Antibody variants against a DUF3870 domain-containing protein

Target, a DUF3870 domain-containing protein: MGVTKTVFIAGYARLPQGMAAKHMFESMTITAEIEPKYGVILAADCTLITELGKNFIRQLLRGYSLNDGIEGLIDAVHQSYKGKATSALIAALRDLDHQYHSMHKG

Starting antibody Fv, numbered sequentially along each chain: VH: QVQLVQSGAEVKKPGASVKVSCKASGYTFTNLLIHWVRQAPGQGLEWMGYIFMRSGVTKYNEKFKGKATMTSDTSASTAYMELSSLRSDDTAVYYCARLTGFGRAFKYWGQGTTVTVSS VL: DIVMTQSPSTLSASVGDRVTITCKASQSVSTYLAWYQQKPGKAPKLLISDASSLQSGVPSRFSGSGSGTEFTLTISSLQPDDFATYFCQQSLGGRTTFGQGTKLEIK

Structure prediction before any mutation:
């Protein structure tokens, strides 16, 4: 009997900041440790600068099943995180979802 | 095994309110997202919105804003939907449901709660 | 909202027939489309997710195809148990909508 393995997946986004600042980019990585049978996020982290911001993402994602889809997490970010990084967080969540689906493709 | 069990049928007069419950069991995590779907007699299915059980974050179909209020009790593993100012055209079967996996399809459904509004 | 239009609204067919139900989306939903069967007094039953993925326990006579804006559900050899109403559902972008339904009546 082997040890039950978890899988690390990451979503990445790099978005320009507004039209007036076309040479500026926001980048975002969201990393999640997944229990692959039920798609449950056991732990998550991100590249927000402050510990308070990182903790928001950790608490929001922990215990969520990616089998429920990503739009619930996106809506929670949109409603609860008001900052310049909001669009980058959302894009990284969409990429995380894409990575999750890719690991289930046969 | 995941189950969604709803409260029983309700008969109400116009102007009253009703609160439908949906108890989730068999889940292995606490951060559930529960959807609500209605079906008027002889009609199709209409998505009403969802609630994050633990955080209470909601999203409503605009059609039902002001009519429906979704809440949850995480300690009881129960989602609620309250319908206010009932009218006869609120007569319907109300389902709770969960999305699952690829394609974000509703695999798990409650048995439905029939709400009848008549004078 | 993305409008899902099913055709036909009612379909009469005989046991053994091949039947096809079509669902059109007002804009692309990629492959985020599901098909449900519903019998009177019962909750909908998921048949197909992700446009073409047959759910466990669903008979192989059911199949789905399509992507983008046009999708089909096919029953290759209609059985008496298949008398029901069928719905398509899209879930792209978290905005889920259902088709109006197709009532399949056995001749």

Every structure and effect on binding described here is computed rather than measured.

Q: What do heavy L33F and T100S do to the starting design?

A: They make it far less likely to bind, by the model. Heavy Leu33 rests against target Tyr64 and Asp68, while heavy Thr100 only grazes target Asn67. A rigid ring at 33 may fit poorly, but the variant cannot be placed reliably, so the cause is uncertain.

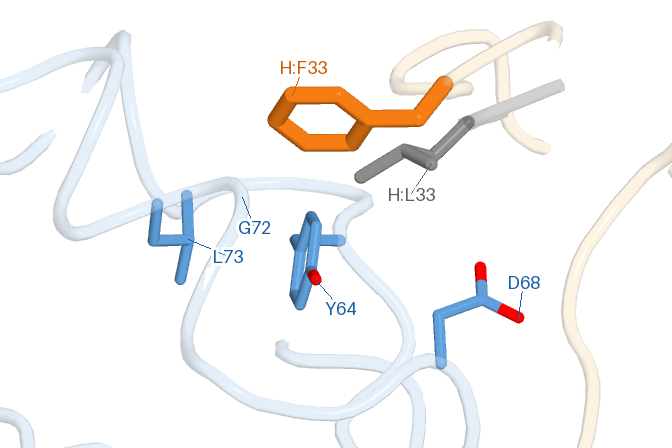
Heavy L33F by target Tyr64, Asp68 and Gly72, with the old side chain gray, the new orange and the target blue. Throughout, dashed lines are the polar contacts of just the one model drawn; a bond that most other predictions lack is treated as absent in the text.

Q: How do heavy T30R, N31F, R98K and G103S fare?

A: Predicted binding is about the same, and the start remains the current lead. Heavy Phe31 loses asparagine's hydrogen bond to the target Leu60 backbone, but heavy Lys98, still positive, keeps the salt bridge to target Asp68. Heavy Arg30 and Ser103 make no lasting contact.

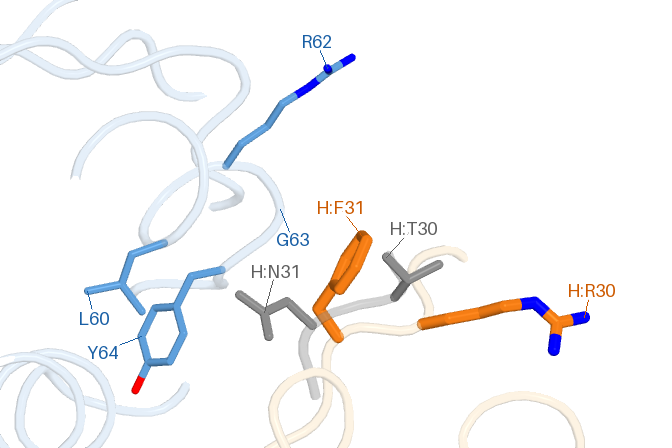
Heavy N31F and T30R with target Leu60, Arg62, Gly63 and Tyr64.

Q: What follows from heavy T28P and S55F?

A: By the model, this design is more likely to bind, and it becomes the current lead. Two previously idle positions engage: heavy Pro28 meets target Tyr38, and heavy Phe55 in CDR-H2 lies against target Leu60. Burying nonpolar surface plausibly helps, though neither swap is isolated.

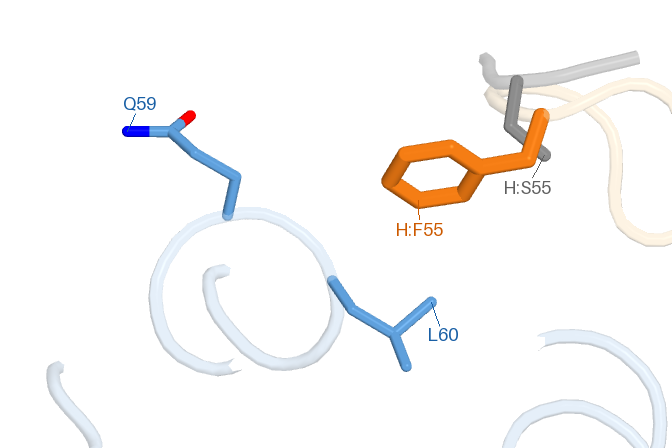
Heavy S55F with target Gln59 and Leu60.

Q: What about heavy N31S and F102Y?

A: The model sees little difference, so neither is kept. Heavy Ser31 still touches target Gly63 but loses target Tyr64 and a hydrogen bond to the Arg62 backbone. Where heavy Phe102 leans on target His101, tyrosine bonds to it through its backbone and reaches target His104. Loss and gain may cancel.

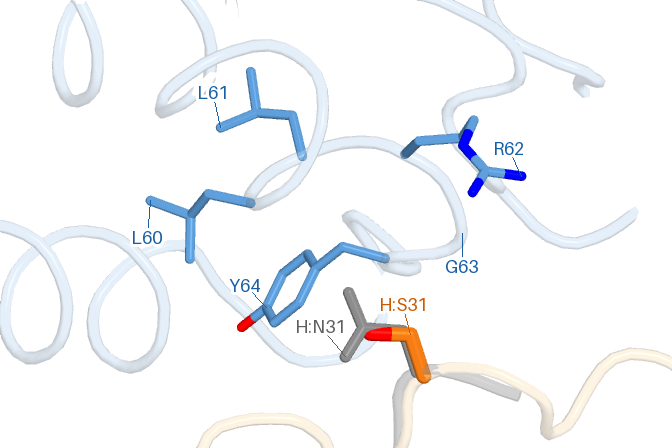
Heavy N31S with target Arg62, Gly63 and Tyr64.

Q: What happens with heavy L32Y, G101E and R104H plus light G94N?

A: Binding becomes far less likely in the model. In the current lead, heavy Gly101 shares a backbone hydrogen bond with target Asn67, and heavy Arg104 pairs with target Asp97; the other two positions only skim the target. Disturbing CDR-H3 is one possible cause, but no dependable structure emerges.

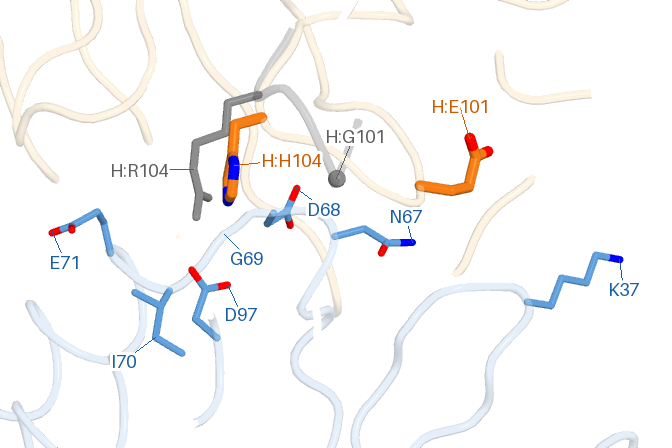
Heavy R104H and G101E with target Asn67, Asp68 and Asp97.

Q: How do heavy F55W and R98L compare with the current lead?

A: They leave predicted binding about level and are not kept. Heavy Trp55 extends from target Leu60 onto Phe56 and Gln59, while heavy Leu98 gives up the salt bridge to target Asp68. The broader ring and a bridge from heavy Lys59 to target Asp75 may compensate.

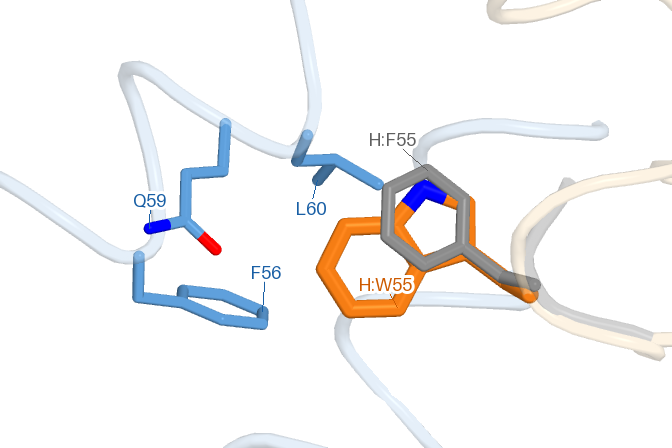
Heavy F55W with target Phe56, Gln59 and Leu60.

Q: What comes of heavy L33D and R98Q?

A: The model finds this design far less likely to bind and cannot settle its position. The swaps remove heavy Arg98's salt bridge to target Asp68 and put an acid where heavy Leu33 touches that same residue. Since the previous design tolerates losing the bridge, charge repulsion is a reasonable suspect.

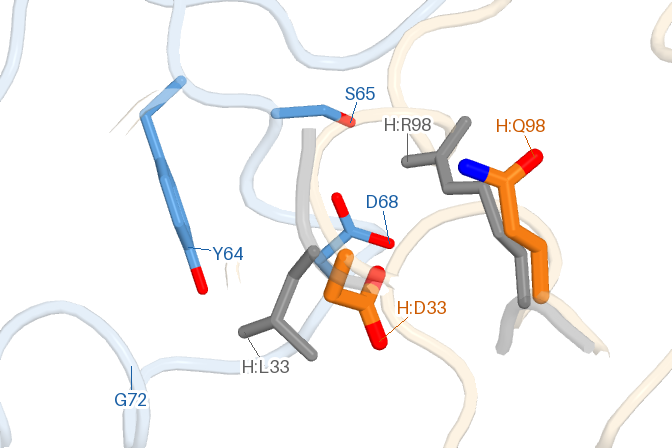
Heavy L33D and R98Q, overlaid on the earlier pose, with target Tyr64 and Asp68.

Q: What is the effect of heavy N31A and F52L?

A: Predicted binding hardly moves, and the current lead stays. Heavy Ala31 loses the hydrogen bond to the target Arg62 backbone. Heavy Phe52 spans target Leu60, Tyr64, Gly72, Leu73 and Ala76, whereas leucine keeps only Tyr64, suggesting that the ring's wider reach is dispensable.

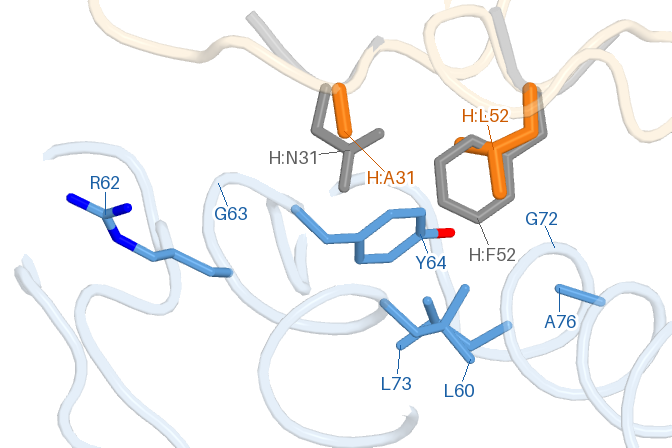
Heavy N31A and F52L with target Leu60, Arg62, Tyr64 and Ala76.

Q: What does heavy F55M do alone?

A: It makes the design less likely to bind, by the model. Both side chains touch target Leu60, so the contacts do not explain the drop. A flat aromatic ring may cover that leucine better than flexible methionine, consistent with tryptophan being tolerated.

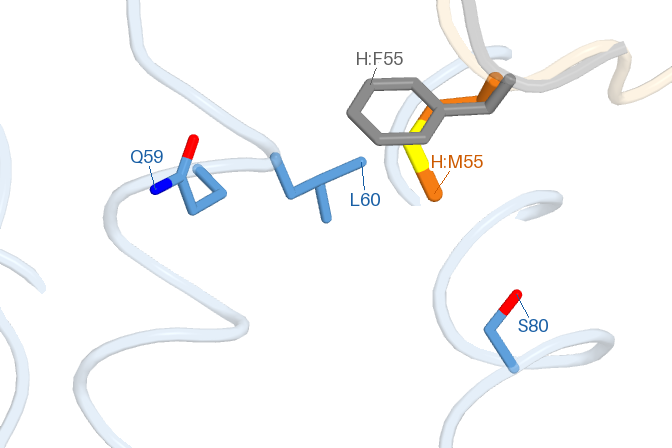
Heavy F55M with target Gln59, Leu60 and Ser80.

Q: How does a design with heavy L99N, T100M, F102Q and R104N fare?

A: The modelled likelihood of binding falls. Heavy Gln102 loses the ring's contact with target His101, and heavy Asn104 trades the salt bridge to target Asp97 for a hydrogen bond to the Gly69 backbone. Heavy Asn99 still meets target Asp68, and heavy Met100 makes only glancing contacts. The lost ring and charge may both matter.

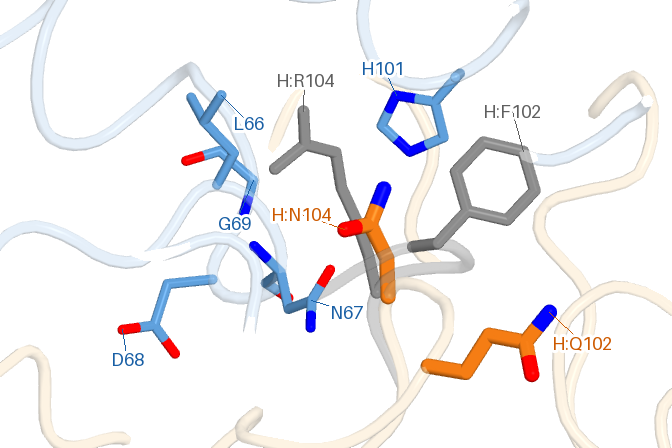
Heavy F102Q and R104N, with the old binder overlaid on the new pose, by target Asn67, Gly69 and His101.

Q: What does light T96Y do alone?

A: Binding is more likely, by the model, and this becomes the current lead. Neither residue at this CDR-L3 position holds a target contact. Elsewhere, heavy Leu33 gains target Gly72, while heavy Phe29 leaves target Tyr38 and Ser65. The effect seems indirect, perhaps through tyrosine supporting the heavy loops.

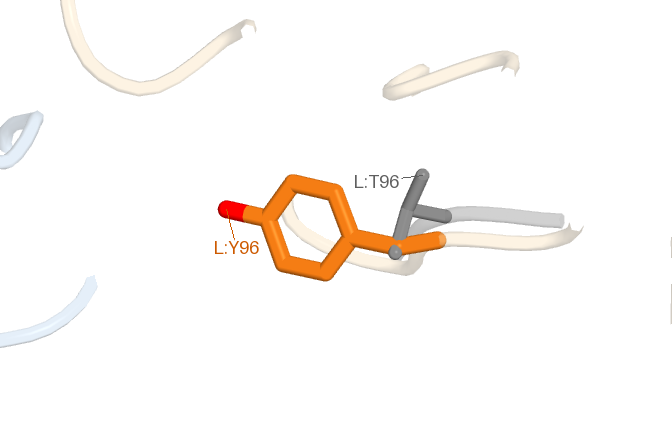
Light T96Y, with no target residue near enough to draw.

Q: What follows from heavy F29V, Y50F, G103L and R104K?

A: The result is far less likely to bind, by the model. Heavy Phe50 lacks the hydroxyl that bonds to target Asp75, and heavy Leu103 loses glycine's backbone bond to target Asn67. Heavy 29 and 104 have little contact before or after, so the lost bonds are the likelier causes, despite new ones elsewhere.

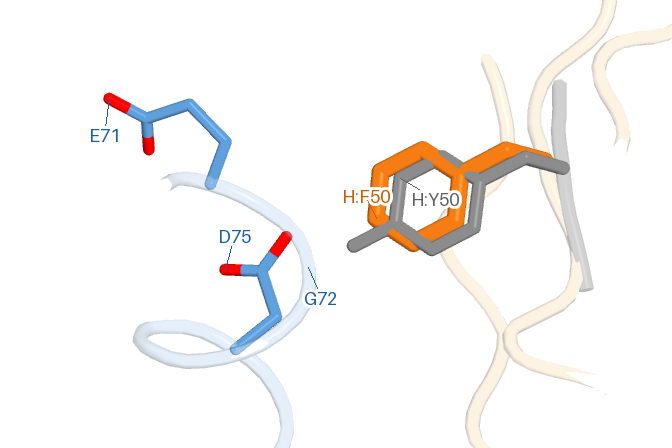
Heavy Y50F with target Glu71, Gly72 and Asp75.

Q: What about heavy P28T, F52L, R54K and F102Y?

A: The model rates this design more likely to bind, and all four swaps enter the current lead. Heavy Arg54 sits near the like-charged target Arg62, whereas lysine bonds to the target Gln59 backbone. Heavy Tyr102 keeps the ring against target Tyr100, His101 and His104 and adds a hydrogen bond to His104. Heavy 28 makes no steady contact either way, and heavy Leu52 again keeps only target Tyr64. Eased repulsion and the new bonds may share the credit.

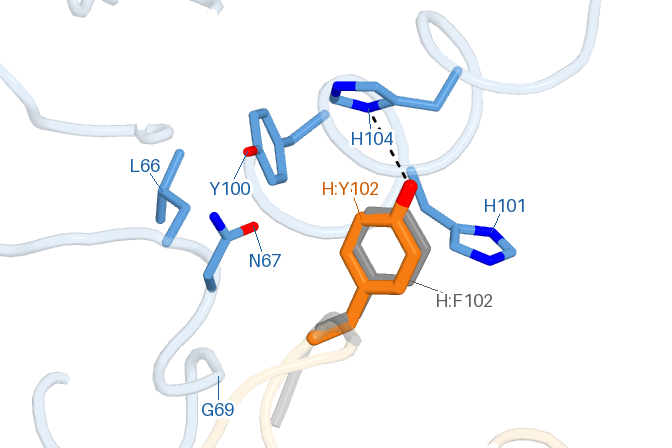
Heavy F102Y with target Tyr100, His101 and His104.

Q: What happens with heavy T30R, Y102E and G103Q plus light G94N?

A: By the model, binding is far less likely. Heavy Glu102 retains only target His101, and heavy Gln103 loses the backbone bond to target Asn67. These losses apparently outweigh light Asn94 settling against target Glu71 and heavy Gly101 bonding to target Asn67. Heavy Arg30 stays peripheral.

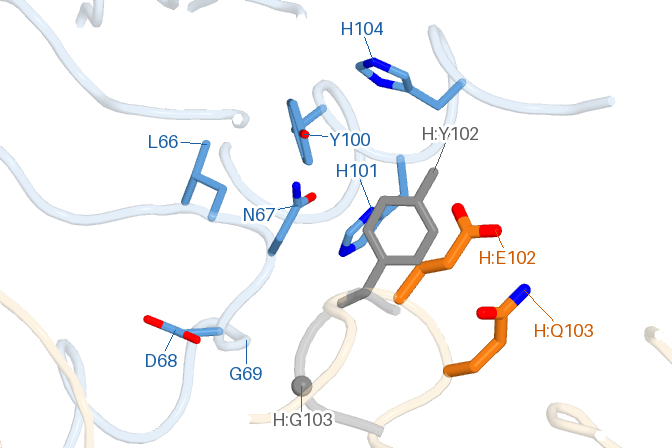
Heavy Y102E and G103Q with target Asn67, Tyr100, His101 and His104.

Q: What comes of heavy F29L, L33W and L99F plus light G93Y?

A: Together they leave the design far less likely to bind in the model. Heavy Trp33 touches more of the target, but heavy Phe99 loosens from target Asp68, heavy Tyr50 loses target Glu71 and Gly72, and heavy Gly103 loses target Asn67. Heavy Leu29 only brushes target Val40, and light Tyr93 finds no partner. Added bulk may displace neighbouring residues.

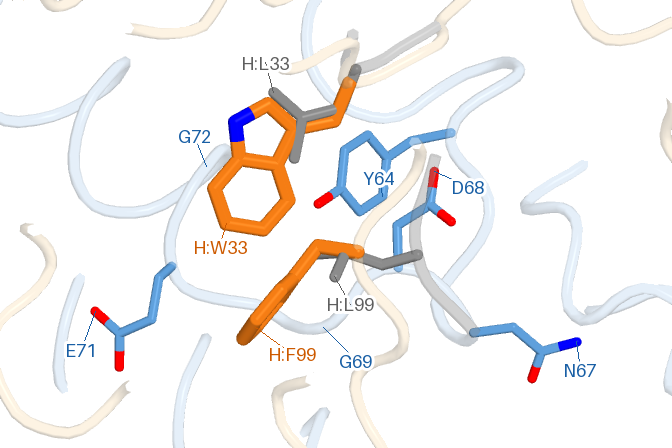
Heavy L33W and L99F with target Tyr64, Asp68, Glu71 and Gly72.

The best design overall carries heavy F52L, R54K, S55F and F102Y with light T96Y. By the model, it is far more likely to bind than the start, and its interface is predicted with confidence.

Its sequence: VH: QVQLVQSGAEVKKPGASVKVSCKASGYTFTNLLIHWVRQAPGQGLEWMGYILMKFGVTKYNEKFKGKATMTSDTSASTAYMELSSLRSDDTAVYYCARLTGYGRAFKYWGQGTTVTVSS VL: DIVMTQSPSTLSASVGDRVTITCKASQSVSTYLAWYQQKPGKAPKLLISDASSLQSGVPSRFSGSGSGTEFTLTISSLQPDDFATYFCQQSLGGRYTFGQGTKLEIK

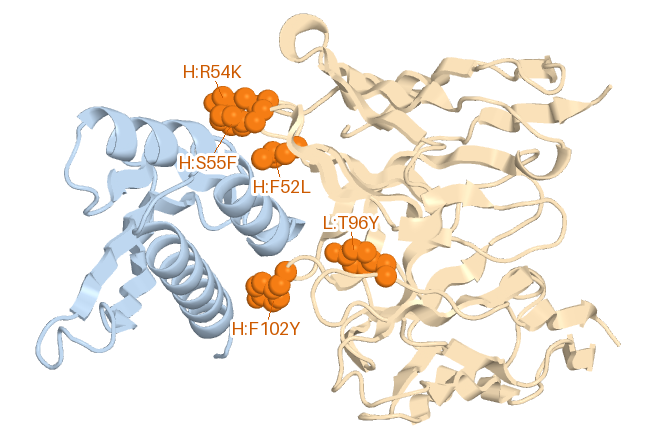
The final complex, target pale blue and binder pale orange, with side chains that differ from the start as orange spheres.

Against this target, the predictions favor aromatic rings at heavy 55, over target Leu60, and heavy 102, against target Tyr100, His101 and His104. Around target Asp68 they favor leucines at heavy 33 and 99, with a positive charge at heavy 98 that appears replaceable. Hydrogen bonds come from heavy Tyr50 to target Glu71 and Asp75, heavy Lys54 to target Gln59, and heavy Gly103 to target Asn67. Light Tyr96 seems to help indirectly, while heavy 31 and 52 tolerate change.

The predictions disfavor methionine at heavy 55. On the less certain evidence of combined swaps, they also disfavor bulky or acidic residues at heavy 33, removing the hydroxyl at heavy 50 or the ring at heavy 102, and large side chains at heavy 103.